Student: The target is the UDP-2,3-diacylglucosamine diphosphatase LpxI from Alphaproteobacteria, and the binder is a nanobody.

Target sequence: MAEKIGLLAGRGDLPKRIIDQCVKEGRPFHIIAFKDQTDPELVKNHPHTWVRLGAAGKTIAILKEQQALTLLMAGRIQRPSMLSIRPDTWGLKFLAKTGAGAFGDDGLLSHIIDALEKEGFKVIGAHDILDDLLAPAGILGTVEPDLQAQQDMEKGIKIAHEIGALDIGQAVVIQAGLVLAVEAIEGTDKMLERCKFVAREGLGGVLIKAKKPKQEKRADLPTIGIDTVENVKSAGLRGIAVEANGSIIVDRDRVIDRANELGLFVVGLKP

Starting nanobody: QVQLQESGGGLVQAGGSLRLSCAASGNTNGYGRVGWYRQAPGKEREFVAAIDFLGVTKYADSVKGRFTISRDNAKNTVYLQMNSLKPEDTAVYYCASGNGRYWGQGTQVTVSS

A model of the two together, with the target as the first chain:
Amino acid sequence: MAEKIGLLAGRGDLPKRIIDQCVKEGRPFHIIAFKDQTDPELVKNHPHTWVRLGAAGKTIAILKEQQALTLLMAGRIQRPSMLSIRPDTWGLKFLAKTGAGAFGDDGLLSHIIDALEKEGFKVIGAHDILDDLLAPAGILGTVEPDLQAQQDMEKGIKIAHEIGALDIGQAVVIQAGLVLAVEAIEGTDKMLERCKFVAREGLGGVLIKAKKPKQEKRADLPTIGIDTVENVKSAGLRGIAVEANGSIIVDRDRVIDRANELGLFVVGLKP
Amino acid sequence: QVQLQESGGGLVQAGGSLRLSCAASGNTNGYGRVGWYRQAPGKEREFVAAIDFLGVTKYADSVKGRFTISRDNAKNTVYLQMNSLKPEDTAVYYCASGNGRYWGQGTQVTVSS
Repeated sequence: MAEKIGLLAGRGDLPKRIIDQCVKEGRPFHIIAFKDQTDPELVKNHPHTWVRLGAAGKTIAILKEQQALTLLMAGRIQRPSMLSIRPDTWGLKFLAKTGAGAFGDDGLLSHIIDALEKEGFKVIGAHDILDDLLAPAGILGTVEPDLQAQQDMEKGIKIAHEIGALDIGQAVVIQAGLVLAVEAIEGTDKMLERCKFVAREGLGGVLIKAKKPKQEKRADLPTIGIDTVENVKSAGLRGIAVEANGSIIVDRDRVIDRANELGLFVVGLKP
Repeated sequence: QVQLQESGGGLVQAGGSLRLSCAASGNTNGYGRVGWYRQAPGKEREFVAAIDFLGVTKYADSVKGRFTISRDNAKNTVYLQMNSLKPEDTAVYYCASGNGRYWGQGTQVTVSS
């Protein structure tokens, strides 16, 4: 018997993949959709409740009423300013208890998960529902990185980890030893868009995306999908490297097939 | 552009061991994955083992637990340690790189019963 899933749904393709898997399996679920975050088209034909982002107590009450006690947090949340969140009573107690008013994304998610578990929920990750979600180690497609790309990956994973430790971002683009771009608040897609304006002549650069050292595996792993592959090609890059067993590849077979078609390598790097 | 040279083949008794080497030279850009394949008389060439530049290995089921692939990146050389050899392991062994784009000339391994 499958446990009923409470899906806390943000933006992006991952919530859709989870919903589709639940429907395919006949698994019961209820979606918590966040105002100004969750795509209405994602939820309109499925059981859901709309809440504002700061309504944590209401969210918990709805999930308990629905008996959706296995929680999965998926998709991106565009974090509003702390002044605009307007936490409810539960949220205010959470902030007071944790002292969490000035922490980064990694710390906030870990404290939220801990608080949800103390409310009696079981928090799982997307990889617990979706088979083969985490990138394996090694060359994943038929295109192989040359020696320069291998060196760029080694440099890039170190830089991505350092930037992640500072909670700045989790992706970089390296071309022939030169850092072309570092991801910050704009995200990977916007970083890739600007790379075509700073790229040097020669073989294209490599996108390296890694898990932040303090990143919560159950809720916030670096992710690539089919759009990433298309954007990497459009930016003139020649390949993608992600941290193995710490990064998500959404629809992996399709991603790898498309990368092969476009002549791009995809590599899972050991941390 | 990549040149591959196998060595280490020979005649060995069943239960014995051999170590094959695959040395790469020339333009080694794109030397990301090296595989060993073998072809017995009258049979199709079959996959044996592979290793990539990260050290990730793959093995055919018929050789798991008996063969070990490794690489020395400083020497651009890949090794196949073959233990507990059986007569059915008799074949010409080839190393290949570039997803089958580059092949060595092969080295004969003969396992007598």

How does this design sit?

Tutor: Numbering runs sequentially along each chain, with no antibody scheme. In CDR1, binder Arg33 hydrogen-bonds to the backbone of target Ile139 and Gly141. In CDR2, Asp52 also bonds to that Ile139 backbone, while Phe53, Leu54 and Val56 rest against a largely nonpolar surface. Binder Gly32, Arg33 and CDR3's Asn99 make backbone hydrogen bonds to target Glu144. All structures and outcomes here are computed, and none has been checked by experiment. Each variant is compared with the reference, the best design so far.

Student: What happens with binder Gly98 to His, in CDR3?

Tutor: Predicted affinity decreases sharply. Gly98 only grazes target Glu144, yet the variant cannot be placed reliably on the target. So slight a contact does not explain the loss.

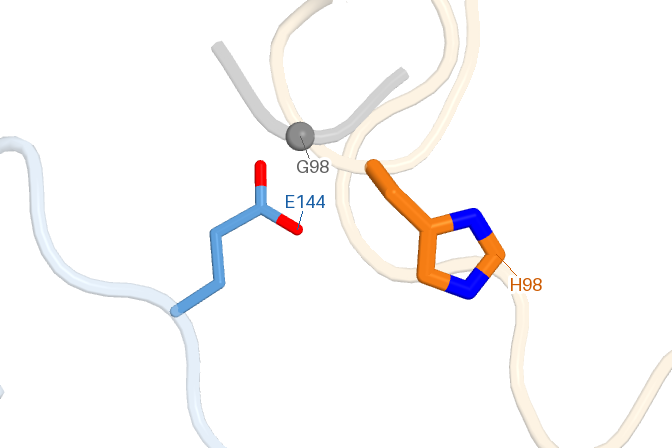
Gly98 to His near target Glu144, with the old side chain gray, the new one orange and target residues blue. Dashes in these pictures mark polar contacts in a single prediction; some don't hold up in repeat predictions, and the text doesn't count them.

Student: And binder Leu54 to Asn, in CDR2?

Tutor: There is a large decrease in predicted affinity. Leu54 lies against target Gly138 and Leu269, whereas the variant finds no dependable binding position. A polar amide is probably a poor partner for that nonpolar surface.

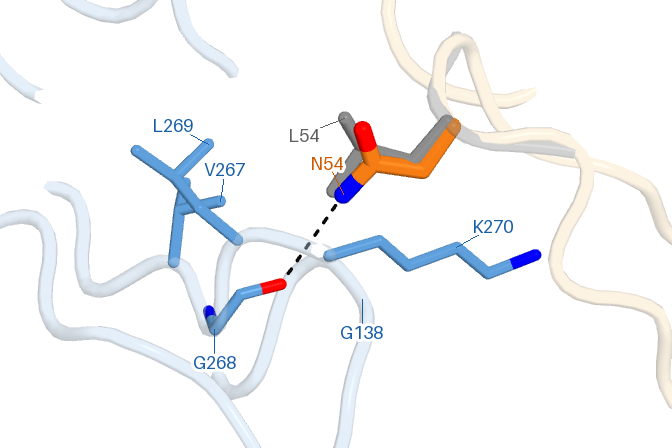
Leu54 to Asn, with target Gly138, Val267, Gly268, Leu269 and Lys270.

Student: What about binder Arg33 to Lys together with Asp52 to Tyr?

Tutor: Predicted affinity decreases steeply. Both original residues touch target Ile139 and hydrogen-bond to its backbone, and with the pair replaced the docking becomes uncertain. Lysine keeps the charge but offers fewer hydrogen-bond donors, and tyrosine is much bulkier than aspartate. Either could be responsible.

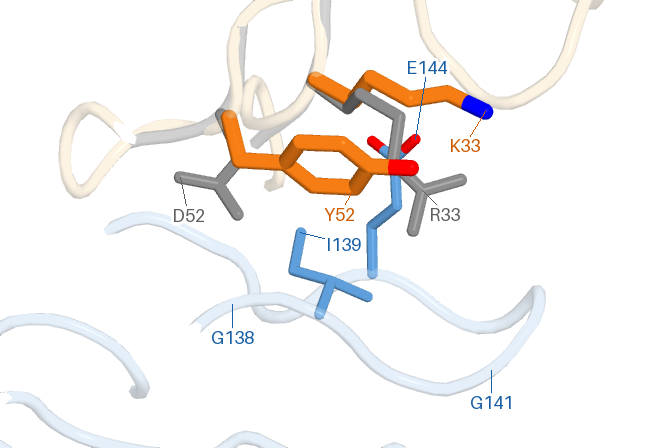
Arg33 to Lys and Asp52 to Tyr, overlaid on the reference pose beside target Gly138, Ile139, Gly141 and Glu144.

Student: Suppose binder Gly30 to Ser is combined with Asp52 to Ser?

Tutor: Predicted affinity decreases greatly. Gly30, in CDR1, just brushes target Pro145, Asp146 and Leu147, while Asp52 holds the Ile139 backbone. No reliable arrangement emerges for the variant. Serine may be too short to replace the aspartate, but the substitution at 30 could also matter.

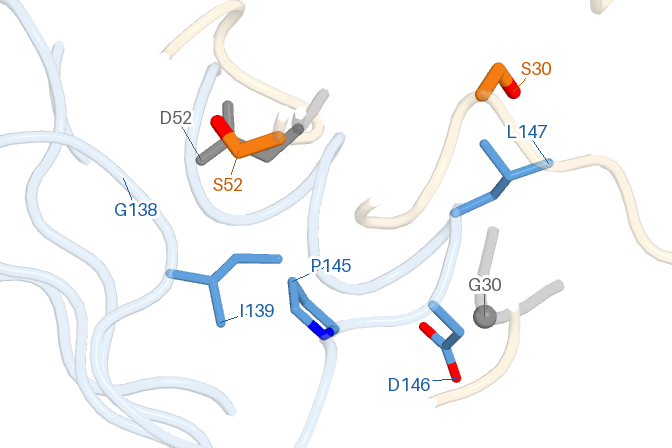
Gly30 to Ser and Asp52 to Ser, overlaid on the reference pose beside target Gly138, Ile139, Pro145, Asp146 and Leu147.

Student: How does binder Gly55 to Asp fare, in CDR2?

Tutor: Predicted affinity increases substantially, and this variant becomes the reference. Gly55 skims target Lys270, and Asp55 has no lasting contact with the target, so a salt bridge cannot be credited. Elsewhere, binder Asn29 gains a backbone-to-backbone hydrogen bond with target Leu147. The effect may be indirect, perhaps through the shape of the loop.

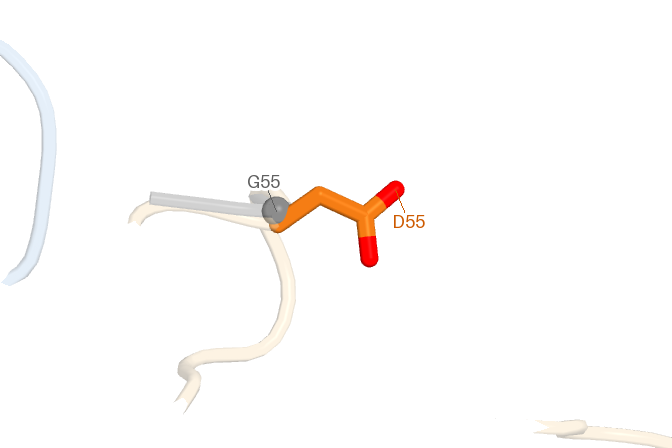
Gly55 to Asp, with no target residue close enough to be drawn.

Student: With Asp55 in place, what does binder Gly98 to His do?

Tutor: Predicted affinity is essentially unchanged, so the reference stays. Histidine, like glycine, only grazes target Glu144. A substitution that was costly in the starting design is tolerated in this one.

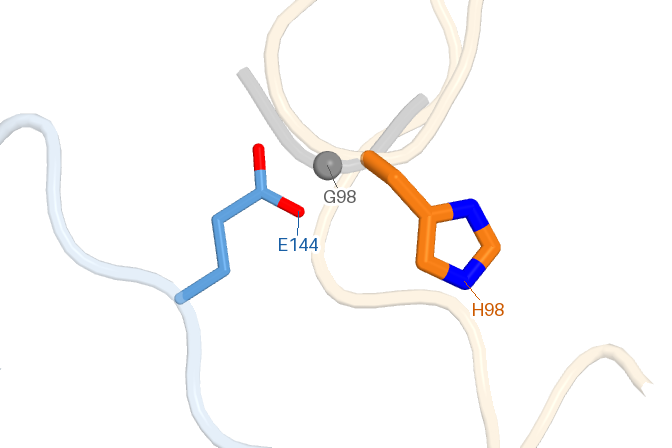
Gly98 to His in the Asp55 design, near target Glu144.

Student: And binder Gly32 to Arg, in CDR1?

Tutor: It brings a marked decrease in predicted affinity. Gly32 sits lightly against target Ile139, Glu144, Pro145 and Gln150, and the variant has no convincing placement. Although a positive charge might suit the glutamate, arginine is probably too large for this space.

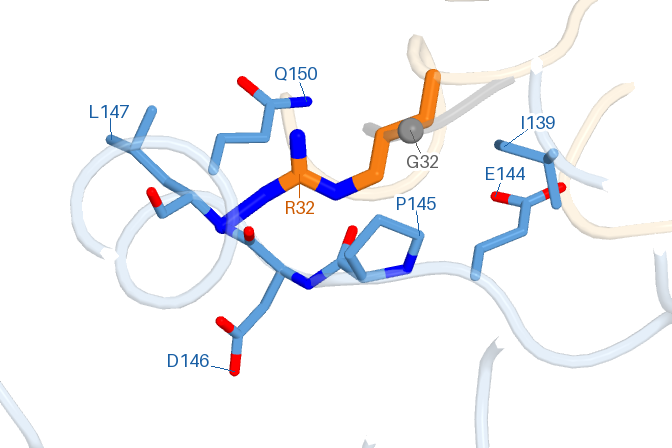
Gly32 to Arg, with target Ile139, Glu144, Pro145, Asp146, Leu147 and Gln150.

Student: What about binder Phe53 to Tyr?

Tutor: Predicted affinity decreases heavily. The Phe53 ring nestles among target Ile139, Pro145, Gln150 and Val267, and with tyrosine the binding position is uncertain. The added hydroxyl likely lacks room or a hydrogen-bond partner in this mostly nonpolar pocket.

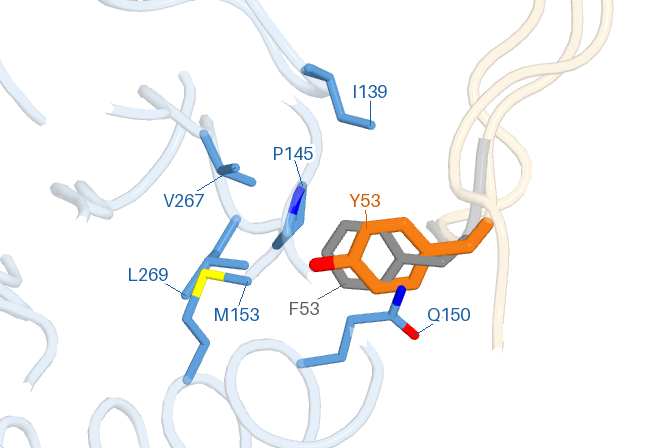
Phe53 to Tyr, with target Ile139, Pro145, Gln150, Met153, Val267 and Leu269.

Student: What comes of binder Tyr31 to Leu along with Gly32 to Ala?

Tutor: Predicted affinity increases, and both substitutions join Asp55 in the reference. Ala32 presses against target Glu144 and Pro145, which glycine only brushed. Leu31 lacks Tyr31's backbone hydrogen bond to target Gln150, but binder Gly30 now makes one. Binder Arg33 settles against Glu144 while losing its hydrogen bonds to that residue and the Ile139 backbone, and binder Asn29 loses its bond to target Leu147. A methyl group may fill a gap too small for arginine, though neither substitution can be credited alone.

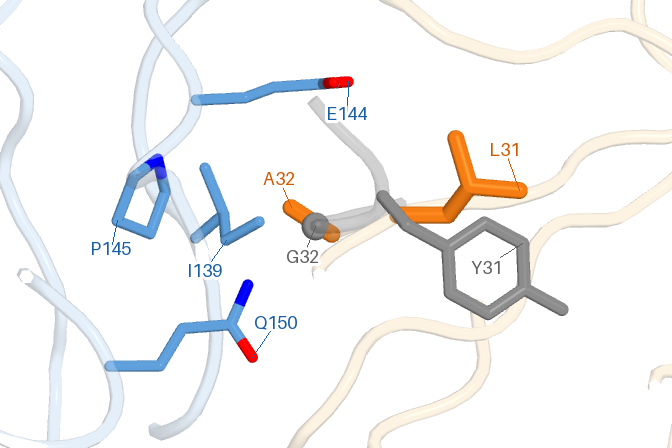
Tyr31 to Leu and Gly32 to Ala, with target Ile139, Glu144, Pro145 and Gln150.

Student: And binder Leu54 to Trp?

Tutor: The decrease in predicted affinity is large. In the reference, Leu54 rests on target Leu269 and makes a backbone hydrogen bond to Lys270. Tryptophan reaches further, lying against target Glu154, Ile157, Leu269 and Lys270 and bonding to the Lys270 backbone. However, binder Asp52 loses both its hydrogen bond and its packing with target Ile139. The big ring may pull CDR2 away from a more valuable contact.

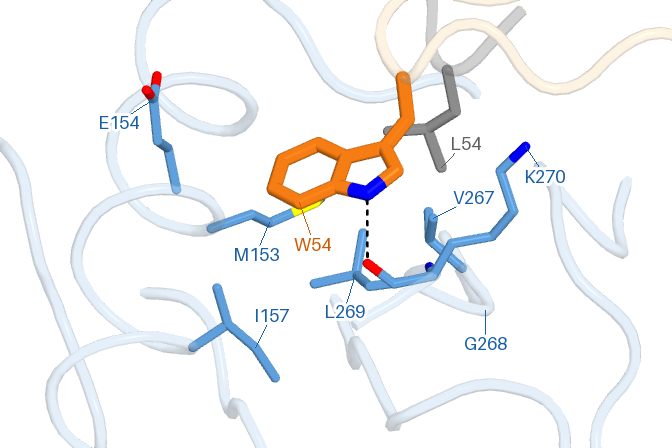
Leu54 to Trp, with target Met153, Glu154, Ile157, Val267, Gly268, Leu269 and Lys270.

Student: What does binder Gly98 to Asp do?

Tutor: Predicted affinity stays about level, and the reference is kept. Where glycine made only a glancing contact, aspartate puts a negative charge near target Glu144. Like charges repel, but no clear penalty appears, perhaps because this position is at the edge of the interface.

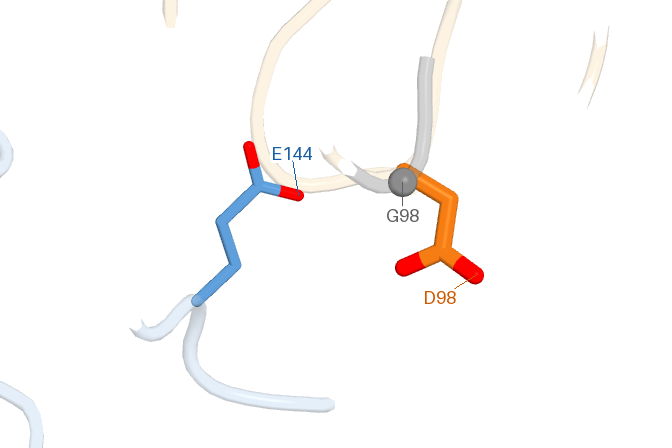
Gly98 to Asp near target Glu144.

Student: How about binder Phe53 to Asp?

Tutor: Predicted affinity decreases drastically. The ring that lay against target Ile139, Pro145, Gln150 and Val267 is gone, and the variant cannot be docked with confidence. Burying a charge there would be costly. Together with the tyrosine result, this suggests the pocket favors a wholly nonpolar side chain.

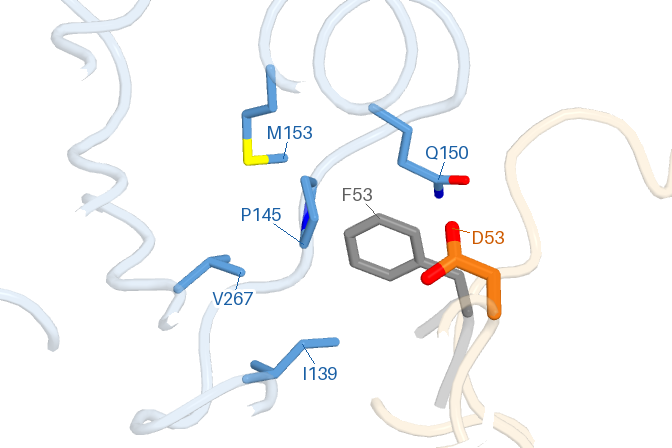
Phe53 to Asp, overlaid on the reference pose beside target Ile139, Pro145, Gln150, Met153 and Val267.

Student: And binder Leu54 to Ile with Asp55 to Asn?

Tutor: Predicted affinity hardly moves, so neither is carried forward. Ile54 keeps the backbone hydrogen bond to target Lys270 but not the packing against Leu269, and Asn55 skims Lys270 as Asp55 does. Binder Asn29 gains contact with target Asp146 and hydrogen bonds to Leu147, while binder Gly30 loses its bond to Gln150 and Arg33 its packing against Glu144. These shifts may cancel out. In this pairing, at least, position 55 needs no negative charge.

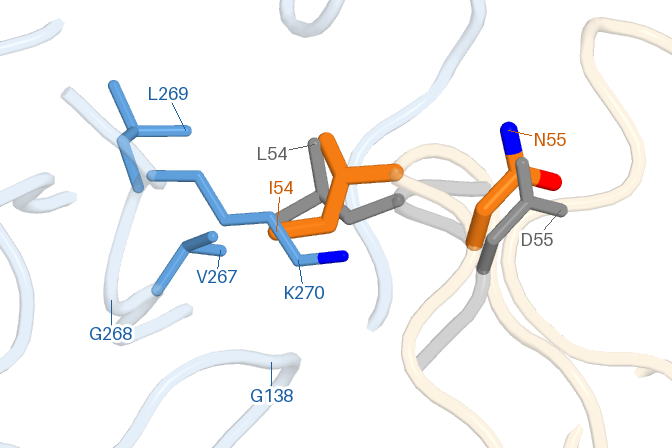
Leu54 to Ile and Asp55 to Asn, with target Gly138, Val267, Gly268, Leu269 and Lys270.

Student: What about binder Asn29 to Leu, in CDR1?

Tutor: There is no real change in predicted affinity, and the reference stands. Either side chain only brushes target Leu147. Binder Lys58 gains a hydrogen bond to the backbone of target Ile139, while binder Phe53 loses touch with target Val267, possibly an even trade.

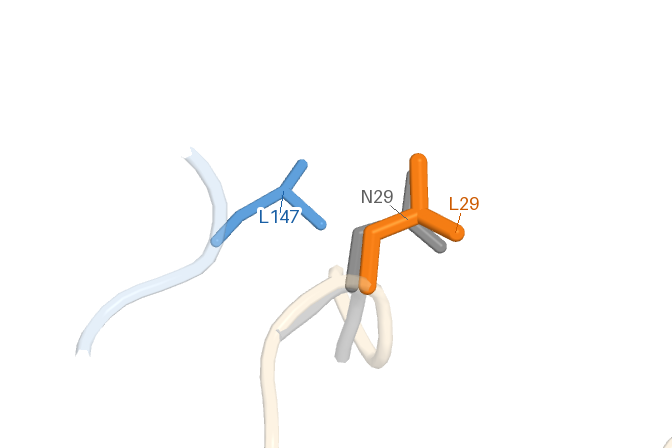
Asn29 to Leu beside target Leu147.

Student: What does binder Gly98 to His do alongside Leu31, Ala32 and Asp55?

Tutor: Predicted affinity increases, making this variant the reference. Histidine still only grazes target Glu144, as glycine does, so the contacts leave the gain unexplained. The same substitution has been harmful, neutral and helpful, which suggests that its effect depends on the surrounding design.

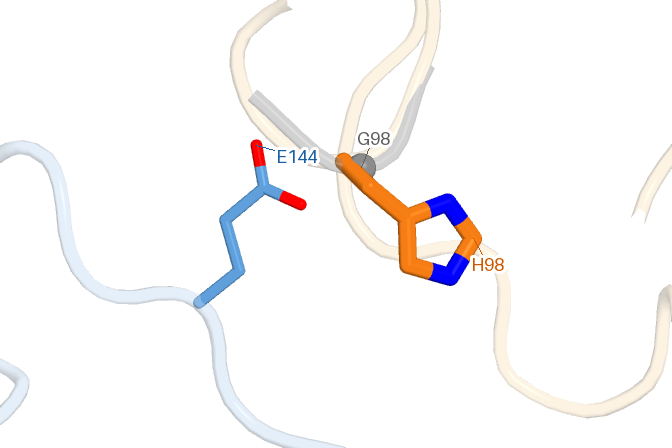
Gly98 to His in the Leu31, Ala32 and Asp55 design, near target Glu144.

Student: Which design comes out best overall?

Tutor: That one, carrying Tyr31 to Leu, Gly32 to Ala, Gly55 to Asp and Gly98 to His. Its predicted affinity is far above the starting design's, and its interface is modelled with confidence.

Final nanobody: QVQLQESGGGLVQAGGSLRLSCAASGNTNGLARVGWYRQAPGKEREFVAAIDFLDVTKYADSVKGRFTISRDNAKNTVYLQMNSLKPEDTAVYYCASHNGRYWGQGTQVTVSS

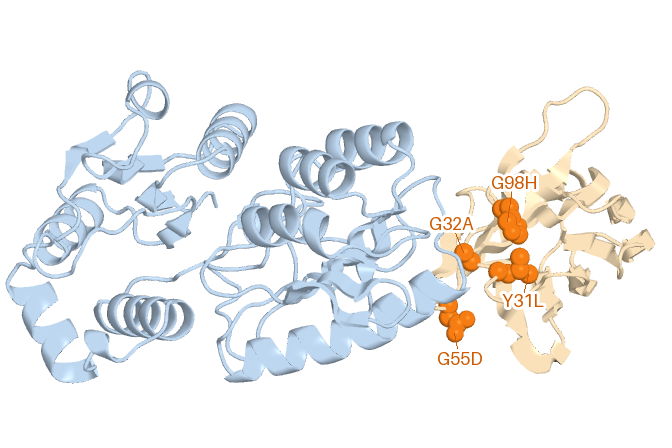
The final complex, with the target pale blue, the binder pale orange and side chains that differ from the start as orange spheres.

Student: So what does this target want from a binder?

Tutor: The predictions favor a nonpolar ring at binder position 53, set among target Ile139, Pro145, Gln150 and Val267. Beside it they favor a medium-sized aliphatic residue at 54, near target Leu269, with binder Val56 covering target Ala137 and Gly138.

They also favor keeping the polar grip on the target's loop. Binder Asp52 bonds to the Ile139 backbone, and binder Arg33 bonds to the Gly141 backbone and, in the final design, forms a salt bridge with Glu144. Binder Asn99 and Gly30 add backbone hydrogen bonds to target Glu144 and Gln150, respectively.

Binder position 32 appears to need a small side chain, with alanine favored in company with Leu31. Asp55 and His98 help without a clear contact of their own, the latter only in the final background. The predictions argue against a hydroxyl or charge at 53, asparagine or tryptophan at 54, arginine at 32 and, on the evidence of paired substitutions only, replacing Asp52.